Side-chain swaps in a minibinder against a bacterial ABM domain protein

A tyrosine sits among leucines, valines and alanines at this site on a bacterial ABM domain-containing protein, with acidic side chains and a proline-bearing loop nearby. A 92-residue minibinder faces the site with its first two helices. Every structure and outcome here is computed, not measured in an assay.

Target sequence: MNTFAVIIKHKTQPGKRDEVRAVWEKHMAPAVAANPGHLAYFYCFDNADPDVICAFQQYSSAEASQAFLQTASYAAYLVDVEPLLSGPPQVTALTPMWVKTS

Starting binder: SSGLTNEEMMEKMGRAMRRRMIRQVDLFKKMGLSDEEIREEMEKVFERMFEQFLSLFQEAQGFPEDDEEIRNRLRRHLKRILEEVLREELNN

A model of the two together, with the target as the first chain:
Amino acid sequence: MNTFAVIIKHKTQPGKRDEVRAVWEKHMAPAVAANPGHLAYFYCFDNADPDVICAFQQYSSAEASQAFLQTASYAAYLVDVEPLLSGPPQVTALTPMWVKTS
Amino acid sequence: SSGLTNEEMMEKMGRAMRRRMIRQVDLFKKMGLSDEEIREEMEKVFERMFEQFLSLFQEAQGFPEDDEEIRNRLRRHLKRILEEVLREELNN
């Protein structure tokens, strides 16, 4: 049975990338760490654009990804982070076909 | 942190909800759903999104969970945003 992955690209307001990271770490890091539906999460700064964040997320299923987006932690993150972001996120849905396990 | 009026908090939550809804619509498009299917799915997920934001609103502003007036005002506000997002994202 295949897992489900998403790449999300966020543009931040100019100079706000560190603040966005702080909001993410406050709400999202502990929620992701506690969520058995998250199999992997890479929260990354883009090396070329200082106002871009890219996050790769792997879930046990598409349903697990939807369940996480409906949590109180995710909603709290959105409320705090929204004024620090520019425009809507760019979403790419993926099926991982091979994953290194060790 | 809440030094905001109820109207200001509802506006702040509305902007966050809009971002959440746009992300969800974009995901459904990337999964190959038609516009009609996306409308149906977004109506189904709306109630859970509303419950998330109602809980945060009540915590931030100090109202009890069973405050029917606040619940109804927030629902109408967020439902209006859903309809705007669907109009903007699906029929353009």
């Amino acid at each position: 049975m295949n897992t489900f992955a998403v790449i999300i690209k966020h543009k931040t307001q100019p100079g706000k990338r560190d603040e966005v990271r702080a909001v993410w770490e406050k709400h999202m890091a502990p929620a992701v760490a506690a969520n058995p539906g998250h199999l992997a999460y890479f929260y990354c700064f883009d090396n070329a654009d200082p106002d871009v964040i890219c996050a790769f997320q792997q879930y046990s299923s598409a349903e697990a990804s939807q369940a996480f987006l409906q949590t109180a932690s995710y909603a709290a993150y959105l409320v705090d982070v929204e004024p620090l972001l520019s425009g809507p996120p760019q979403v790419t849905a993926l099926t991982p076909m091979w994953v290194k396990t060790s | 942190s809440s030094g905001l009026t109820n109207e200001e908090m509802m506006e702040k939550m509305g902007r966050a909800m809009r971002r959440r809804m746009i992300r969800q619509v974009d995901l459904f498009k990337k999964m190959g759903l038609s516009d009609e299917e996306i409308r149906e799915e977004m109506e189904k997920v709306f109630e859970r999104m509303f419950e998330q934001f109602l809980s945060l609103f009540q915590e931030a502003q100090g109202f009890p969970e069973d405050d029917e007036e606040i619940r109804n005002r927030l629902r109408r506000h967020l439902k209006r945003i859903l309809e705007e997002v669907l109009r903007e994202e699906l029929n353009n």

Each design makes one or more swaps in the incumbent, the best binder so far, and is compared with it.

In helix 1, binder K12 lies against target V79, while R19 touches target L85 and hydrogen-bonds to the G87 backbone. In helix 2, L56 covers target A75 and A76. What is the expected effect of K12F/R19E/L56F?

Result: Binding is expected to diminish greatly, and no reliable complex emerges. Glutamate near target E82 may be repelled, but no single swap can be blamed.

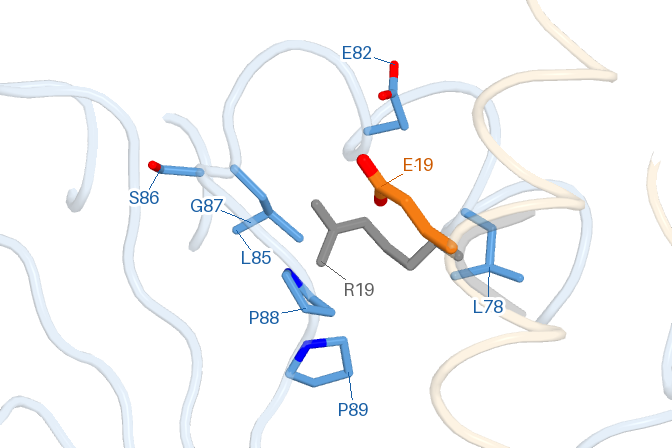
R19E is laid onto the earlier pose near target E82, L85 and G87, with the old side chain gray, the new one orange and target residues blue. Here and below, any dashes link polar atoms that lie close in one sampled model; a bond that most other predictions lack is treated as absent in the text.

Binder A16, in helix 1, nestles against target L78 and V79. Does A16G weaken predicted binding?

Result: Yes, severely, and the binder's placement becomes uncertain. Glycine removes the contacting methyl group and probably loosens the helix too.

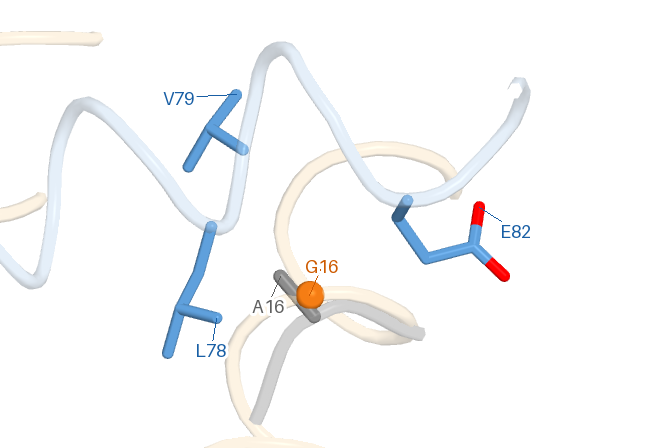
A16G is shown beside target L78, V79 and E82.

A16L puts a branched hydrocarbon where that alanine meets target L78 and V79. What is the call: keep, cut or indifferent?

Result: Cut; predicted binding is far worse, with no dependable pose. Leucine suits these neighbors chemically, so the likely problem is lack of room.

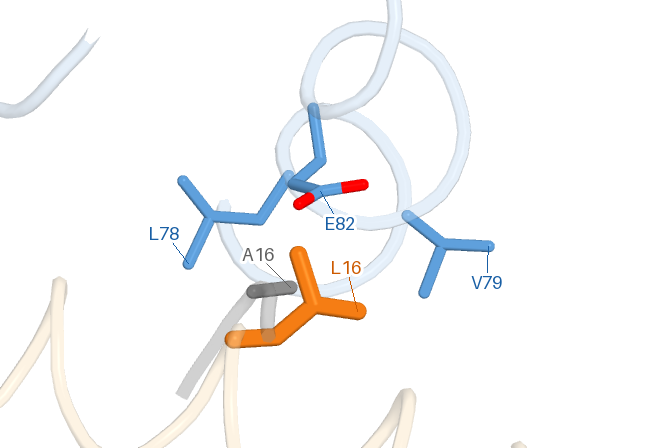
A16L is shown with target L78, V79 and E82.

Binder M13, in helix 1, only grazes target V79. After M13N, is binding modelled as more or less avid?

Result: Much less avid, it seems, and the model settles on no clear arrangement. So faint a contact does not explain the loss; methionine may support the binder's own fold.

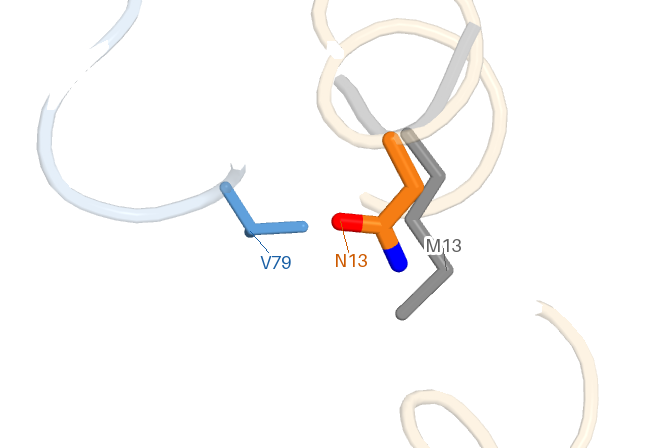
M13N is laid onto the earlier pose near target V79.

Binder R19 rests on target L85 and hydrogen-bonds to the G87 backbone. Does R19M do anything to predicted binding?

Result: Yes, it strengthens it, and this design becomes the incumbent. Methionine gives up the hydrogen bond and contacts target L78, E82, L85 and P88. A flexible, uncharged chain probably fits this largely nonpolar junction of helix and loop better.

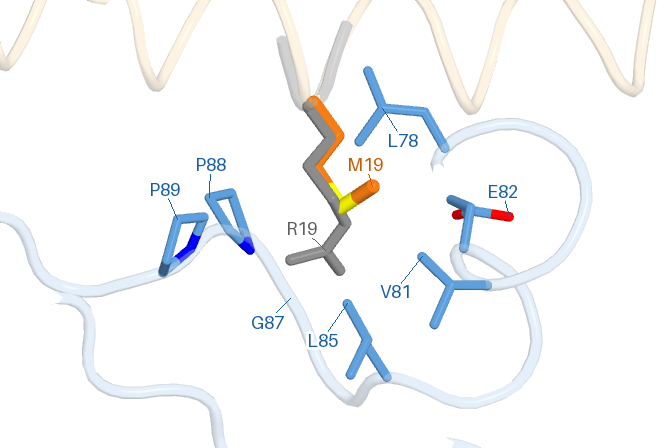
R19M is shown among target L78, E82, L85 and P88.

Binder I22, in helix 1, leans on P88 in the target's loop. In what direction, if any, would I22V move binding?

Result: Predicted binding stays about level, and the incumbent stands. Valine still reaches the proline, suggesting that isoleucine's extra carbon adds little.

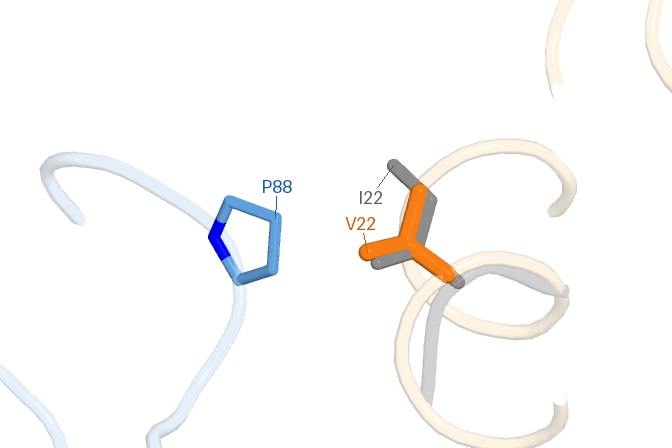
I22V is shown next to target P88.

Binder R15, in helix 1, lies along target E82 and forms a salt bridge with it. What effect is expected from R15N?

Result: Essentially none, so arginine stays. Asparagine touches E82 without the bridge. Binder M19 also loses target L78, and binder R20 and Q52 lose backbone hydrogen bonds to target L69 and T71, apparently at little cost.

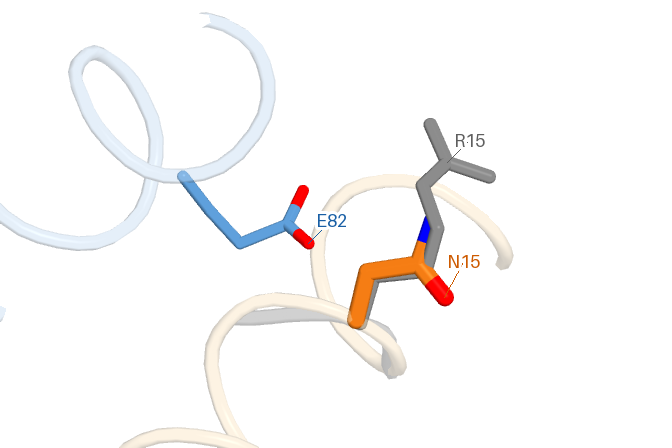
R15N is shown opposite target E82.

Along helix 1, binder K12 touches target V79, A16 meets target L78 and V79, and D26 brushes target V91. Does K12T/A16M/D26W weaken predicted binding?

Result: Yes, by a wide margin. M16 contacts target L78, V79 and E82, while T12 and W26 merely skim target E82 and A93, respectively. Binder M19 trades target L78 and L85 for P89, and binder K30 loses its hydrogen bond to the target V91 backbone. Bulk at position 16 may displace the helix, though the swaps are not tested separately.

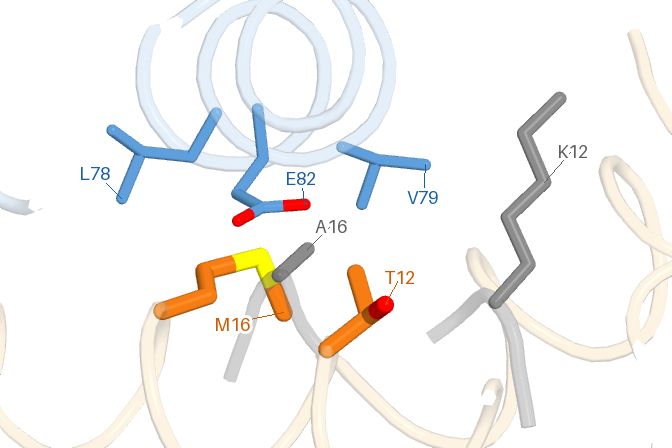
A16M and K12T are shown with target L78, V79 and E82.

A16W sets an indole ring where the binder's alanine touches target L78 and V79. Keep, cut or indifferent?

Result: Cut; computed binding falls sharply, and no trustworthy pose remains. With glycine and leucine also faring badly, this space appears to be sized for alanine.

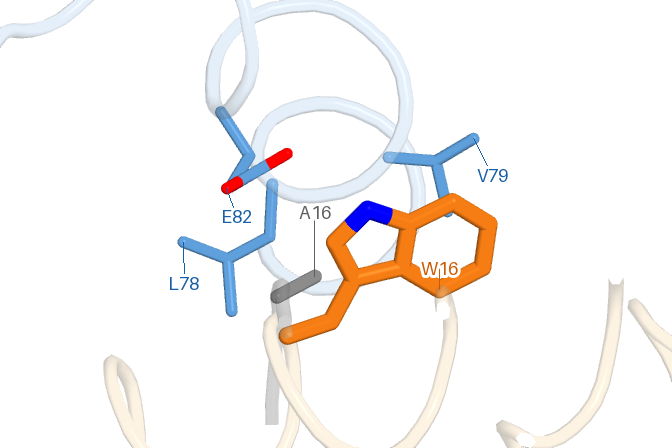
A16W is shown against target L78, V79 and E82.

R15K exchanges the binder arginine paired with target E82 for another positive residue. Is binding then more or less avid?

Result: Apparently neither; predicted binding is about unchanged, and the swap is not carried forward. Lysine touches E82 without a salt bridge, again suggesting that the bridge is dispensable.

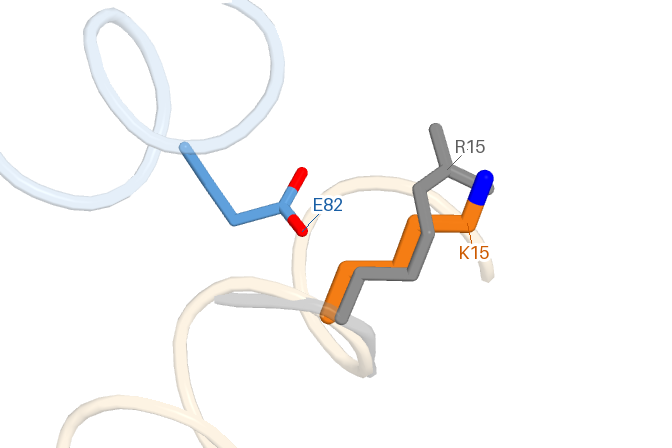
R15K is shown beside target E82.

Binder L56, in helix 2, sits over target A75 and A76. Does L56K do anything to binding at all?

Result: Yes, it is predicted to weaken it greatly. Lysine contacts target A76 and V79 and forms a salt bridge with D80, but leaves A75. Binder Q52 also loses target A75 and its hydrogen bond to the T71 backbone. The bridge probably cannot repay the cost of placing a charge on this nonpolar patch.

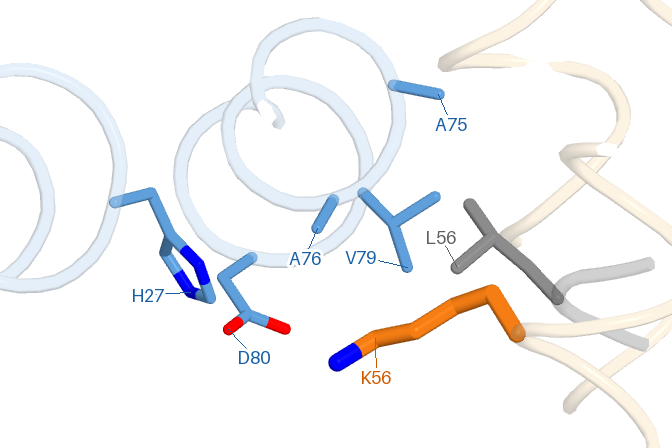
L56K is shown with target A75, A76, V79 and D80.

Binder R20, in helix 1, lies against target L69, Y74 and L78 and hydrogen-bonds to the L69 backbone. Which way, if any, would R20F move binding?

Result: Far upward in the prediction, making this the incumbent. Phenylalanine meets the same residues without the hydrogen bond, and its ring probably suits the tyrosine and leucines better than a charged group does. Nearby, binder R23 gains target L69 but loses I8 and its hydrogen bond to Y74, while binder F28 reaches target Q66.

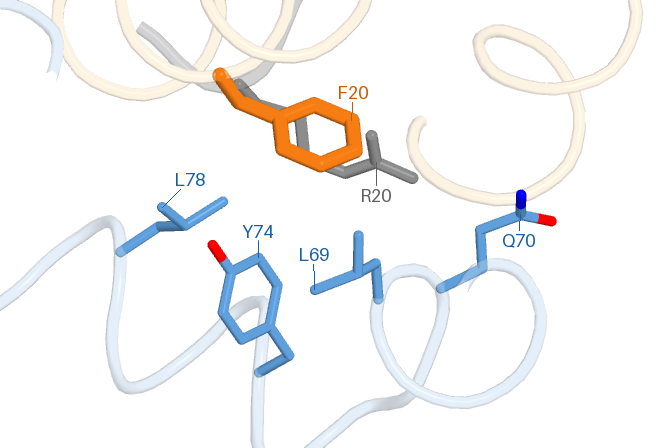
R20F is shown among target L69, Q70, Y74 and L78.

Binder K12 rests against target V79. What is the expected effect of K12R?

Result: Little or none is expected, and lysine stays. Arginine keeps the V79 contact, while binder M13 and A16 gain contacts with target V79 and E82, respectively. Either long, positive side chain can presumably lay its hydrocarbon stem on the valine.

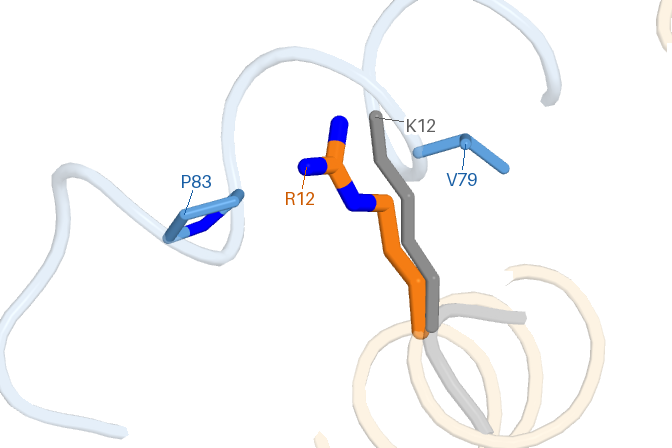
K12R is shown near target V79 and P83.

Binder R23, in helix 1, touches target L69 and P89. In helix 2, R48 meets target Q70, and A60 has no consistent partner. Does R23F/R48V/A60R weaken predicted binding?

Result: No, it strengthens it, and all three swaps enter the incumbent. F23 spans target I8, L69, P89 and V91, V48 keeps target Q70, and R60 forms a salt bridge with target D80. Wider nonpolar coverage and the new charge pair are both plausible contributors, but their shares are unknown.

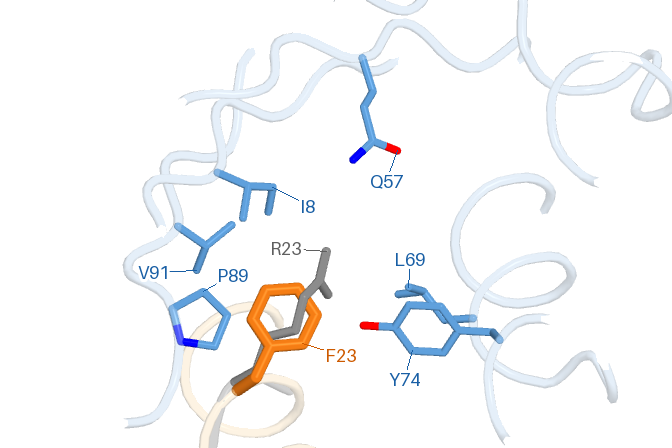
R23F is shown among target I8, L69, Y74, P89 and V91.

Binder R15 still forms its salt bridge with target E82. What is the call on R15H: keep, cut or indifferent?

Result: Indifferent; modelled binding is about flat, so the incumbent remains. Like asparagine and lysine, histidine keeps the contact and drops the bridge.

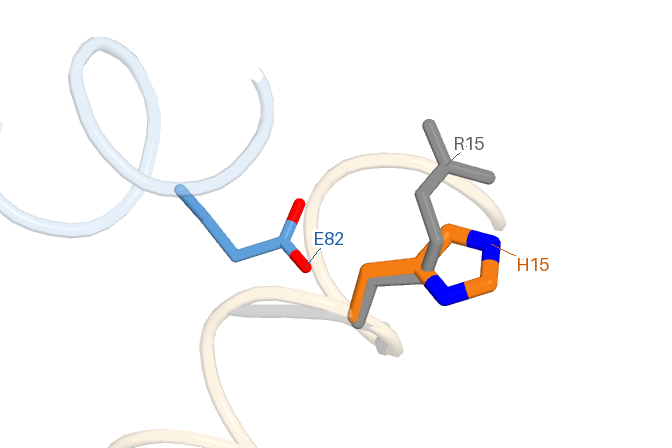
R15H is shown facing target E82.

Binder F23 contacts target I8, L69, P89 and V91. After F23M, does the binder hold the target more or less avidly?

Result: Neither appreciably, by the prediction, and phenylalanine stays. Methionine retains P89 and V91 but loses I8 and L69. Binder L27 leaves target V91, while binder V45 gains target Q70. An aromatic ring seems unnecessary at position 23.

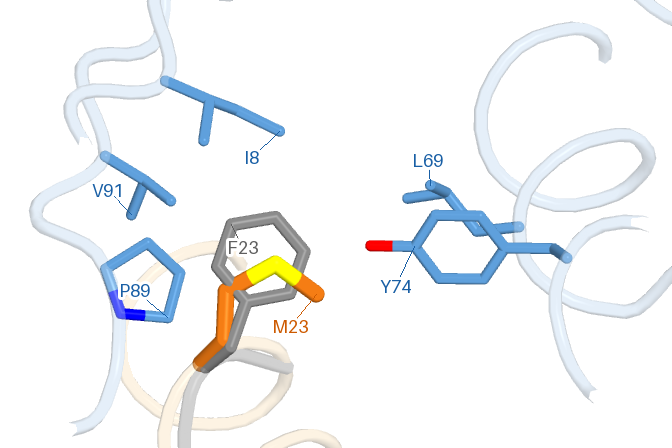
F23M is shown with target I8, L69, Y74, P89 and V91.

The best design overall carries R19M/R20F/R23F/R48V/A60R. It is predicted to bind far better than the start, with a confidently modelled interface.

Final binder: SSGLTNEEMMEKMGRAMRMFMIFQVDLFKKMGLSDEEIREEMEKVFEVMFEQFLSLFQERQGFPEDDEEIRNRLRRHLKRILEEVLREELNN

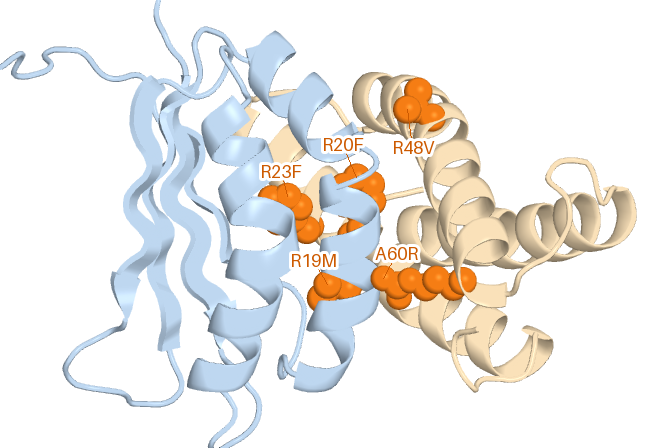
The whole final complex shows the target in pale blue and the binder in pale orange, with side chains that differ from the start as orange spheres.

What does this target want from a binder? The predictions favor a nonpolar face on helix 1: phenylalanine at 20 against target Y74 and L78, methionine at 19 against target L85 and P88, and alanine at 16 against target L78 and V79. They also favor keeping binder M13 and L56. Binder F23, V48 and R60 are favored as a set, with methionine serving about as well at 23.

Binder position 15 tolerates varied polar side chains, 12 takes lysine or arginine, and 22 takes isoleucine or valine. The predictions argue against glycine or bulky residues at 16, asparagine at 13, a return to arginine at 19 or 20, and lysine at 56, even though it offers a salt bridge.